Engineer: A histidine sits beside a row of hydrophobic side chains on a sheet of our target, the alginate biosynthesis protein AlgA from Variovorax.

The target sequence is: MKPGEALSLQYHHKRAEHWVVVQGTAIVQIGDVEHKTLPGEYRYIPLKEKHRLTNIGQDELVLIEVQCGSYLGEDDIVRLVDTYGRV

The starting 84-residue minibinder is: QKHLRAIRDMIKGAKEQFEAEKAANPNEPPEAIVPLRFIKGKEPLSDKSPEITAKRKVAKSPEEMEEYLMKNALEFLEIALANQ

Structure prediction before any mutation:
Amino acid sequence: MKPGEALSLQYHHKRAEHWVVVQGTAIVQIGDVEHKTLPGEYRYIPLKEKHRLTNIGQDELVLIEVQCGSYLGEDDIVRLVDTYGRV
Amino acid sequence: QKHLRAIRDMIKGAKEQFEAEKAANPNEPPEAIVPLRFIKGKEPLSDKSPEITAKRKVAKSPEEMEEYLMKNALEFLEIALANQ
């Protein structure tokens, strides 16, 4: 069992994101607030808002994501402290 | 049932964002990317997610985005649930 794997804490300058969890159990951090998110729940990540996705369940986490904004390039990302780069 | 309601809520929220950004920045019209994402439990994910399913759709209007999501919503849910 490997719960607790997470994406880096990040935000974007020119896009917002919309998430629906389909399978699994997540903590969706939005700003300073963590939201336990279950299958069938929707989360909105506002423009310029820091966020992080963590799988706290025992199953694969599956979600539908819509990225919406004026610039959707993959280089529009600011990764925060949790991405400490040990290789 | 609840997954479809959530997808409809997401579509509504994205349409509202799309319209607001278009009104606020007419010279930078918004776009949407509509992917289905699989996030495997042990791998931290970036743009190189190990289980990103193939199709991205770049929608140029909220109507195009809604049509794509609704046309494919049940298939996305069936695929996601079948991979349990």
């Amino acid at each position: 069992m490997k719960p607790g794997e997470a994406l880096s804490l990040q935000y974007h300058h020119k896009r917002a994101e919309h998430w629906v969890v389909v399978q699994g159990t997540a903590i969706v951090q939005i700003g300073d607030v963590e939201h336990k998110t279950l299958p069938g729940e929707y989360r909105y990540i506002p423009l310029k808002e820091k966020h992080r996705l963590t799988n706290i369940g025992q199953d694969e986490l599956v979600l539908i994501e819509v990225q919406c904004g004026s610039y959707l390039g993959e280089d529009d990302i600011v990764r925060l402290v949790d991405t400490y780069g040990r290789v | 049932q609840k997954h479809l309601r959530a997808i409809r809520d997401m579509i509504k929220g994205a349409k509202e964002q799309f319209e607001a950004e278009k009104a606020a920045n007419p010279n930078e019209p918004p776009e949407a990317i509509v992917p289905l994402r699989f996030i495997k439990g042990k791998e931290p994910l970036s743009d190189k997610s190990p289980e990103i399913t193939a199709k991205r759709k770049v929608a140029k209007s909220p109507e195009e985005m809604e049509e794509y999501l609704m046309k494919n919503a049940l298939e996305f849910l069936e695929i996601a649930l079948a991979n349990q």

How do they meet?

Analyst: That histidine, target His18, touches Met10, Ala14 and Gln17 on the binder's first helix. A binder strand runs alongside target Leu63 to Gly69, and the second helix covers target Val22, Ile64 and Val66. All structures and binding effects here are computed and would need confirming by experiment. Residues belong to the binder unless I assign them to the target.

Engineer: We begin with p.Ala6Asn/p.Phe18Tyr/p.Pro35Glu/p.Leu69Pro. Ala6 rests on target Val20, Gly40 and Glu41, and the others touch target Cys68, Glu65 and Val66 respectively. What is the net effect on binding?

Analyst: A large predicted loss against the parent, meaning the best design so far. No reliable pose emerges. Proline may break the second helix, but the replacements cannot be judged separately.

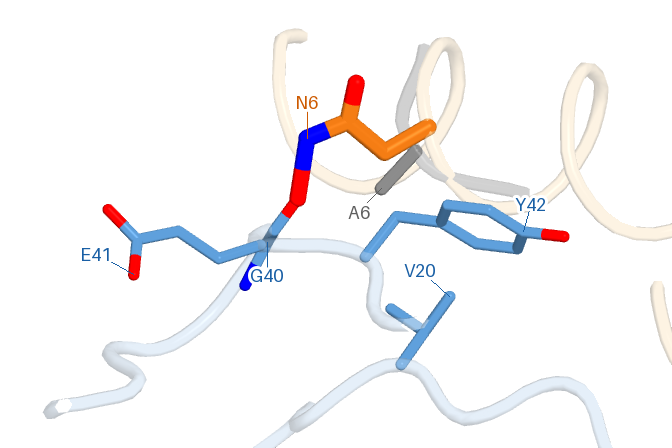
Here p.Ala6Asn appears with the old side chain gray, the new one orange, and target Val20, Gly40, Glu41 and Tyr42 blue. Each close-up shows one of several predicted models, with close polar atoms joined by dashes; the text follows the consensus of the predictions, so the two can differ.

Engineer: Characterise p.Met10Ile/p.Ala14Gln/p.Phe18Leu/p.Leu81Ala. Met10 spans target His18, Val20, Tyr42, Ile64 and Val66. Ala14 meets target His18, Phe18 meets target Cys68, and Leu81 grazes target Val22.

Analyst: Unfavourable: predicted binding suffers badly, and the binder cannot be placed with confidence. Branched isoleucine may lack methionine's flexible reach, and glutamine may crowd the target histidine.

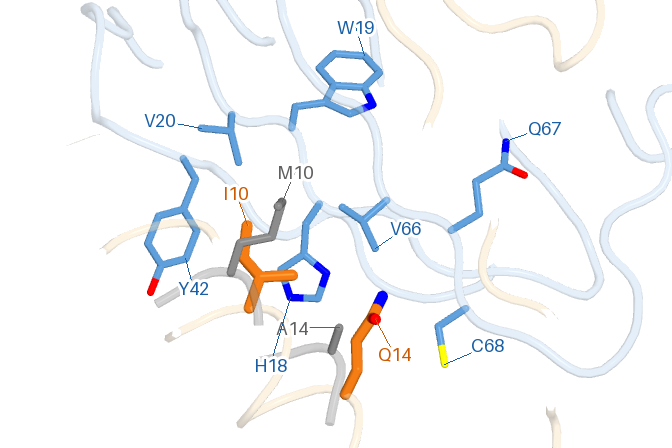
The replacements p.Met10Ile/p.Ala14Gln are shown with target His18, Val20, Tyr42 and Val66.

Engineer: Assume p.His3Arg/p.Met10Asn/p.Phe18Glu/p.Gln84Lys. Besides revisiting Met10 and Phe18, this changes His3, which hydrogen-bonds to the backbone of target Val22, and Gln84, which brushes target Gln23. Is binding predicted to drop?

Analyst: Yes, steeply, with no dependable pose. Short, polar asparagine is plausibly a poor cover for the hydrophobic patch under Met10.

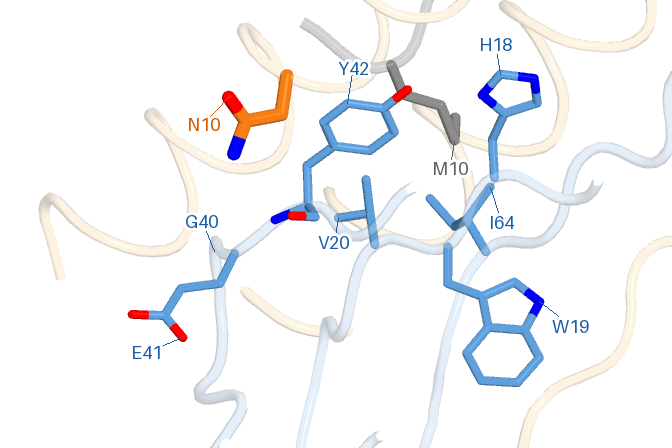
The p.Met10Asn variant is laid onto the parent's pose near target His18, Val20, Tyr42 and Ile64.

Engineer: Strand residue Glu31 pairs its backbone with target Gly69, while loop residue Gly41 has no steady contact. Would p.Glu31Leu/p.Gly41Pro be a step backward?

Analyst: No, a predicted step forward, and it becomes the parent. Pro41 touches target Met1, Pro35 reaches target Leu72, and Leu36 meets target Val66. However, positions 31 and 33 lose their backbone bonds, and Phe18 and Ala32 leave target Cys68. Proline may stiffen the loop, though neither replacement is tested alone.

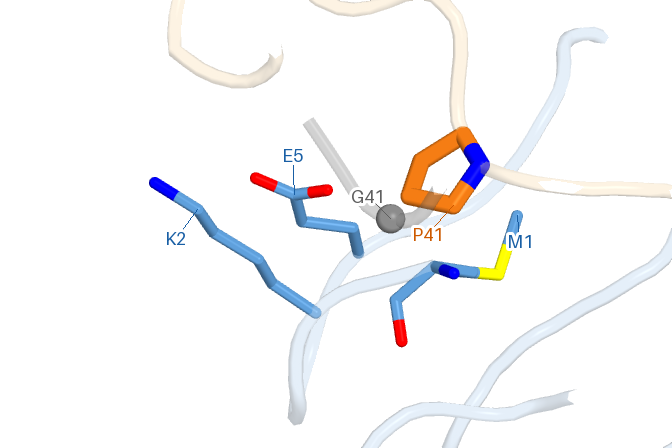
With the old binder laid onto the new pose, p.Gly41Pro appears near target Met1, Lys2 and Glu5.

Engineer: How does p.Ala14Gly/p.Leu36Glu change affinity? Ala14 lies against target His18, and Leu36 against target Val66.

Analyst: It probably lowers it sharply, and the prediction yields no trustworthy pose. Glycine may loosen the helix, and a charge is costly to bury against valine.

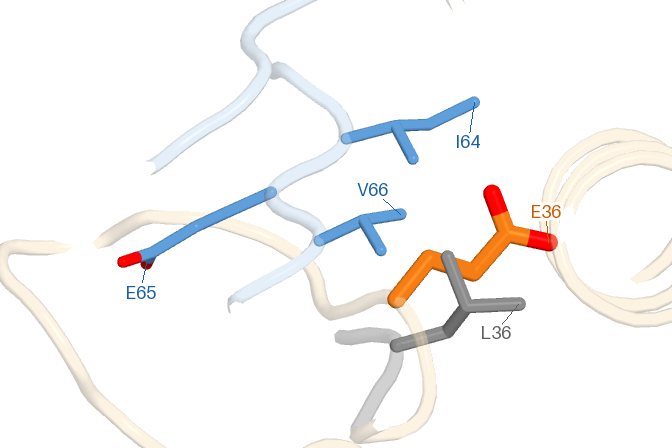
The replacement p.Leu36Glu is drawn beside target Ile64, Glu65 and Val66.

Engineer: On the strand, Arg37 forms a backbone hydrogen bond and a salt bridge with target Glu65. What is the net effect of p.Arg37Tyr?

Analyst: A net loss in predicted binding. Tyrosine leans on target Ile64 instead, and Pro35 and Leu36 lose packing contacts. A new salt bridge from Arg56 to target Glu74 apparently cannot make up for what Arg37 supplies.

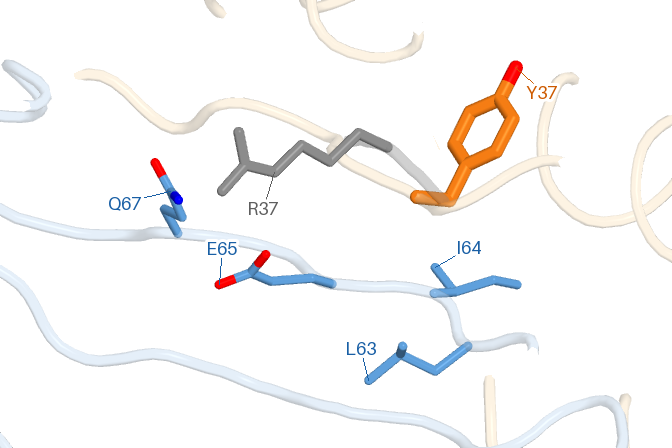
Target Leu63, Ile64, Glu65 and Gln67 accompany p.Arg37Tyr.

Engineer: Characterise p.Glu21Arg/p.Phe38Tyr/p.Leu69Phe/p.Leu77Val. Glu21 skims target Cys68 and Gly69, and the others sit on target Val62, Val66 and Val22 respectively.

Analyst: Strongly unfavourable in the prediction, with no convincing pose. Reshaping several hydrophobic contacts together may spoil the fit.

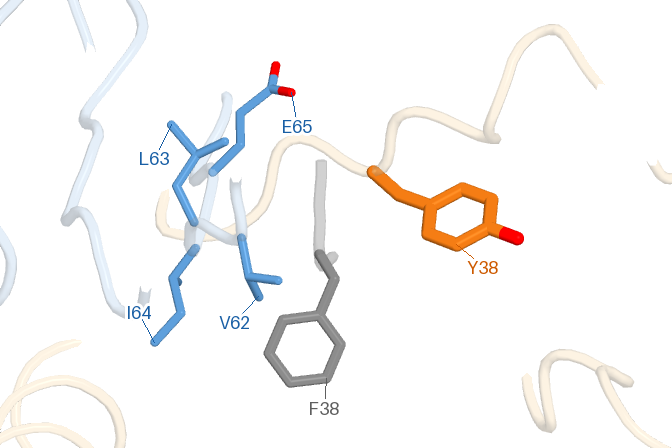
The p.Phe38Tyr variant is laid onto the parent's pose beside target Val62 to Glu65.

Engineer: Assume p.Ala6Met/p.Asp9Val/p.Glu21Gln/p.Leu45Arg. Ala6 faces target Val20 and Gly40, Asp9 touches target Tyr42, Glu21 is peripheral, and Leu45 has no lasting contact. Is binding predicted to drop?

Analyst: Yes, greatly, and the placement becomes uncertain. Methionine may be too large for alanine's space.

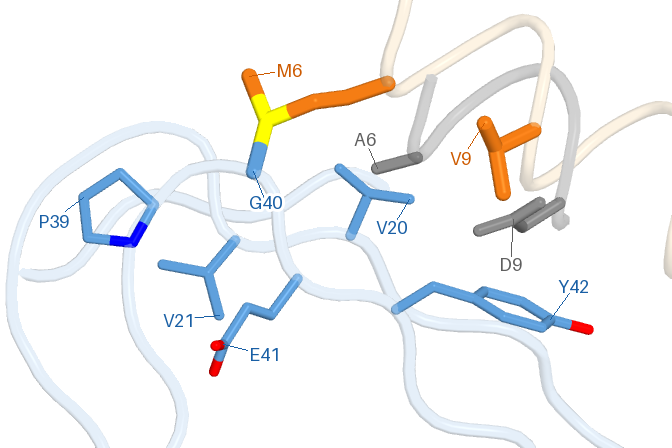
The replacements p.Ala6Met/p.Asp9Val appear with target Val20, Gly40, Glu41 and Tyr42.

Engineer: Would p.Ala6Ser alone, against target Val20, Gly40 and Glu41, be a step backward?

Analyst: Yes, predicted binding worsens greatly. Serine still touches target Val20 and Gly40 and hydrogen-bonds to the latter's backbone, but Asp9 leaves target Tyr42 and Leu36 leaves target Val66. Even a hydroxyl may disturb this close fit.

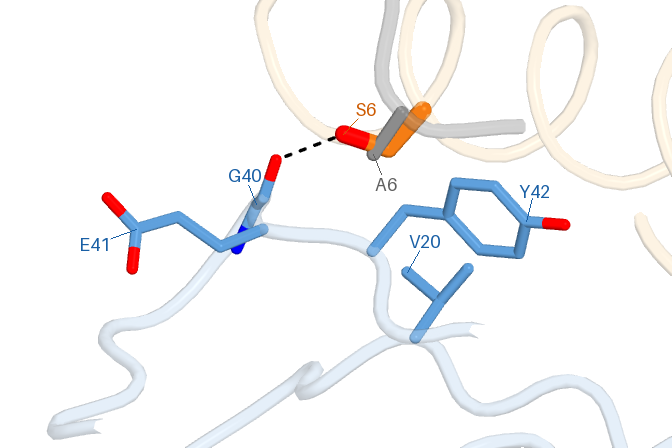
The replacement p.Ala6Ser is shown with target Val20, Gly40, Glu41 and Tyr42.

Engineer: How does p.Ala6Leu/p.Ile39Asn/p.Leu45Asp/p.Ala80Phe change affinity? Ala6 and Leu45 sit as before. Ile39 pairs with target Leu63 and touches target Glu65, while Ala80 grazes target Val22 and Val62.

Analyst: Predicted affinity falls sharply, with no settled pose. Extra bulk at positions 6 and 80 could hold the helices away, and asparagine could weaken the strand's packing.

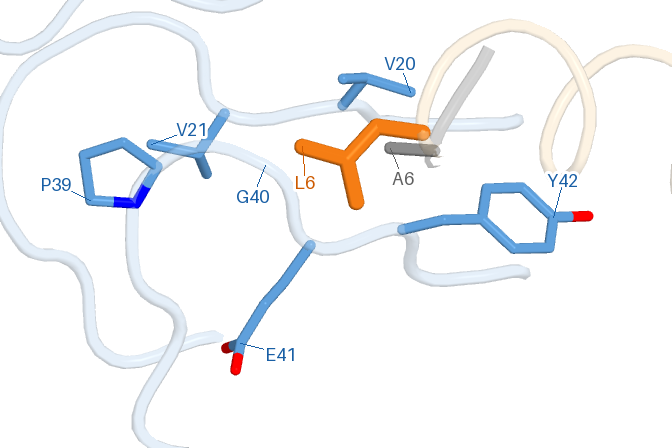
The p.Ala6Leu variant is laid onto the parent's pose near target Val20, Gly40 and Tyr42.

Engineer: What is the net effect of p.Glu21Arg/p.Leu31Val/p.Lys40Glu/p.Gln84Ser? The old contacts are all glancing: Glu21 and Leu31 around target Gly69, Lys40 at target Met1, and Gln84 at target Val22 and Gln23.

Analyst: A large predicted loss, without a reliable pose. Such light contacts do not explain it.

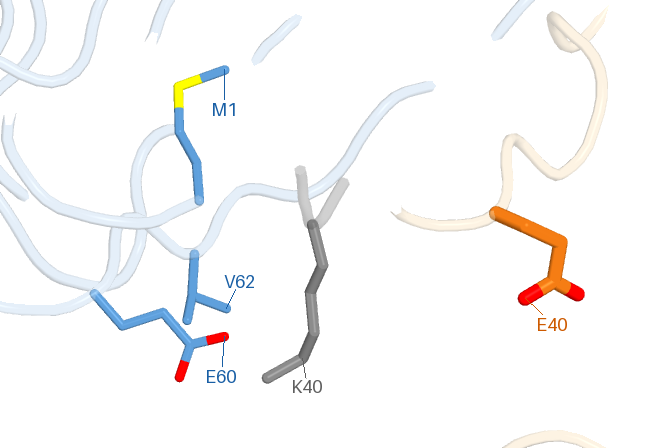
The p.Lys40Glu variant is laid onto the parent's pose near target Met1, Glu60 and Val62.

Engineer: Characterise p.Asp9Glu/p.Phe18Tyr/p.Leu31Glu/p.Pro44Glu. Asp9 touches target Tyr42, Leu31 brushes target Gly69 and Ser70, and Phe18 and Pro44 lack steady contacts.

Analyst: Favourable: predicted binding improves, and this becomes the parent. The pose shifts. Restored Glu31 pairs with target Gly69 and touches target Leu72, and Ile33 again pairs with target Gln67. In the loop, Glu44 hydrogen-bonds to target Ser8 and forms a salt bridge with target Arg52. Glu9 stays on target Tyr42, while Tyr18 remains unengaged. Better strand pairing and the new charge pair may both contribute.

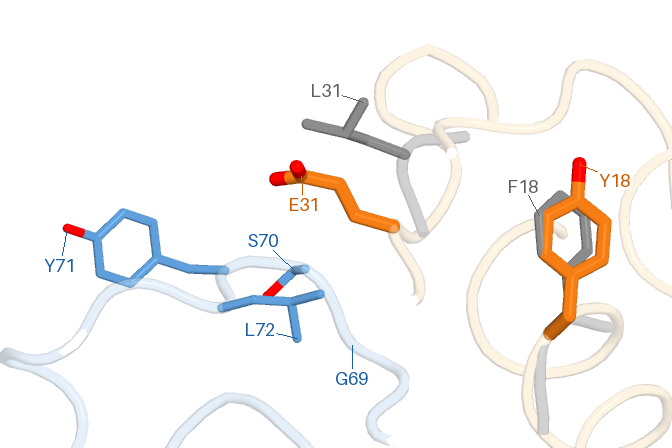
With the old binder laid onto the new pose, p.Phe18Tyr/p.Leu31Glu appears with target Gly69 to Leu72.

Engineer: Leu36 now rests on target Val62. Assuming p.Leu36Trp, is binding predicted to drop?

Analyst: Yes, steeply. Tryptophan finds no stable contact, the pose moves, and Glu31, Phe38 and Ile39 each lose an interaction. The ring is probably too bulky to let the strand sit properly.

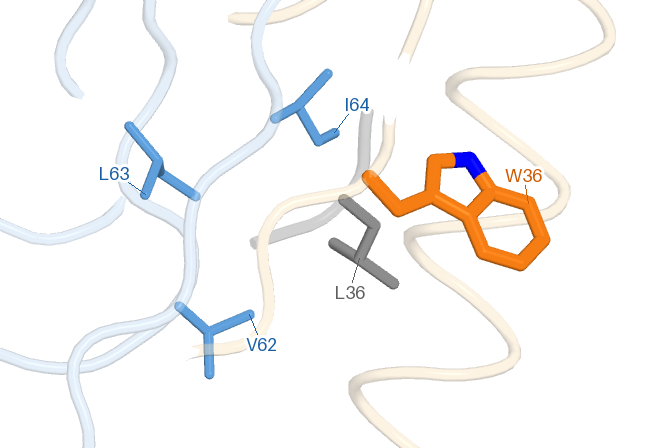
Target Val62, Leu63 and Ile64 are drawn beside p.Leu36Trp.

Engineer: Pro35 lies against target Glu65 and shares a backbone hydrogen bond with it. Would p.Pro35Ile be a step backward?

Analyst: No, a predicted step forward, giving a new parent. Isoleucine keeps that bond and contacts target Gln67. Ile39 trades packing against target Asn55 for target Leu53, and Lys42 loses its bonds to target Asn55 and Ile56. A beta-branched residue probably suits this strand better than proline does.

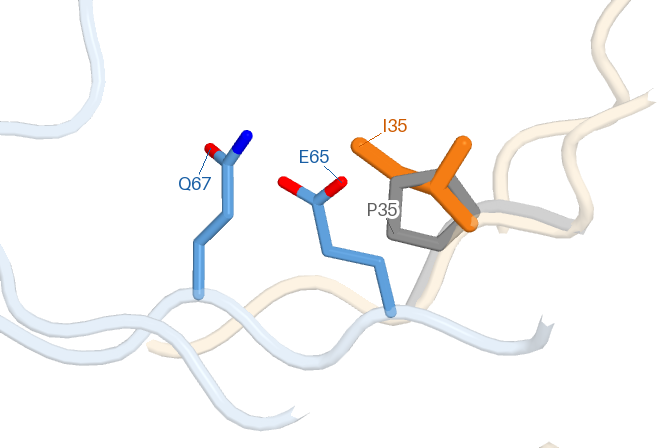
The replacement p.Pro35Ile is shown with target Glu65 and Gln67.

Engineer: Arg37 now pairs with and lies against target Leu63, keeping its salt bridge to target Glu65. How does p.Arg37Ser change affinity?

Analyst: It is expected to lower it greatly. Serine only grazes target Leu63 and Ile64, and other strand contacts disappear despite gains on the first helix. As with tyrosine, losing the long, positive side chain is a likely cause.

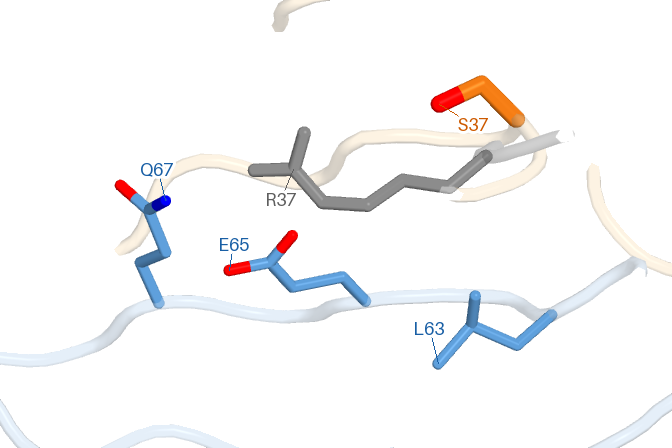
Target Leu63, Glu65 and Gln67 accompany p.Arg37Ser.

Engineer: What is the net effect of p.Glu31Ala/p.Lys42Arg? Glu31 engages target Gly69 and Leu72, while Lys42 skims target Thr54 and Asn55.

Analyst: A large predicted loss. Ala31 scarcely reaches target Gly69, Arg42 holds no steady contact, and Val34, Phe38 and Arg56 lose packing contacts. The strand's end may fray, but leucine at position 31 also loses the backbone bond in a favoured step, so that bond is not the whole explanation.

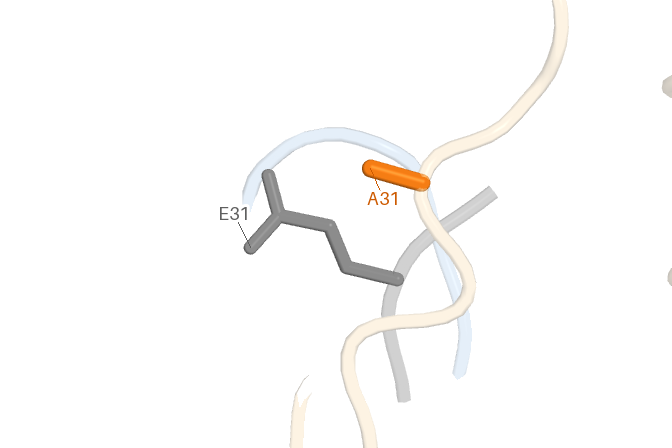
The replacement p.Glu31Ala is shown with the old binder laid onto the new pose.

Engineer: Which design comes out best?

Analyst: The one carrying p.Asp9Glu/p.Phe18Tyr/p.Pro35Ile/p.Gly41Pro/p.Pro44Glu. It is predicted to bind far better than the start, with a confidently modelled interface.

Its sequence is: QKHLRAIREMIKGAKEQYEAEKAANPNEPPEAIVILRFIKPKEELSDKSPEITAKRKVAKSPEEMEEYLMKNALEFLEIALANQ

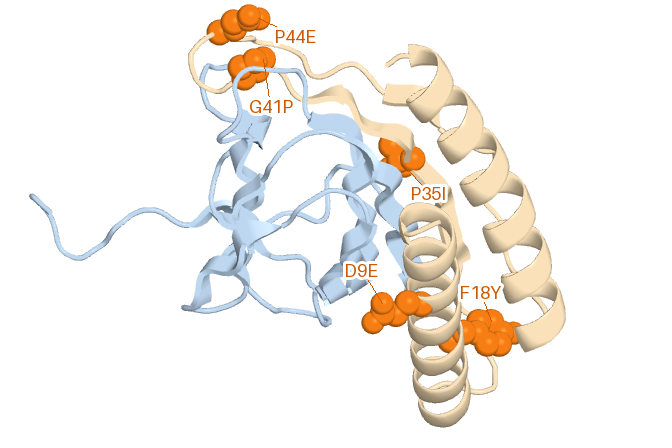
The whole final complex shows the target in pale blue, the binder in pale orange, and side chains that differ from the start as orange spheres.

Engineer: What does this target want from a binder?

Analyst: The predictions favour a strand paired along target Leu61 to Gly69 through binder positions 31, 33, 35, 37 and 39. Single replacements support isoleucine over proline at 35, leucine over tryptophan at 36, and arginine at 37, opposite target Glu65. The case for Glu31, Pro41 and Glu44 rests on combined replacements, and Glu44's contacts do not persist in the final interface.

On the helices, they favour small, nonpolar Ala6 against target Val20 and Gly40. The best design also keeps flexible Met10, small Ala14 and hydrogen-bonding Gln17 around target His18, with hydrophobic Leu69, Phe76 and Leu77 over target Val66, Ile64 and Val22, although none of these is tested alone. The predictions argue against added polarity or bulk at 6, a large ring at 36, losing the positive charge at 37 and, more tentatively, putting proline or glycine into the contacting helices.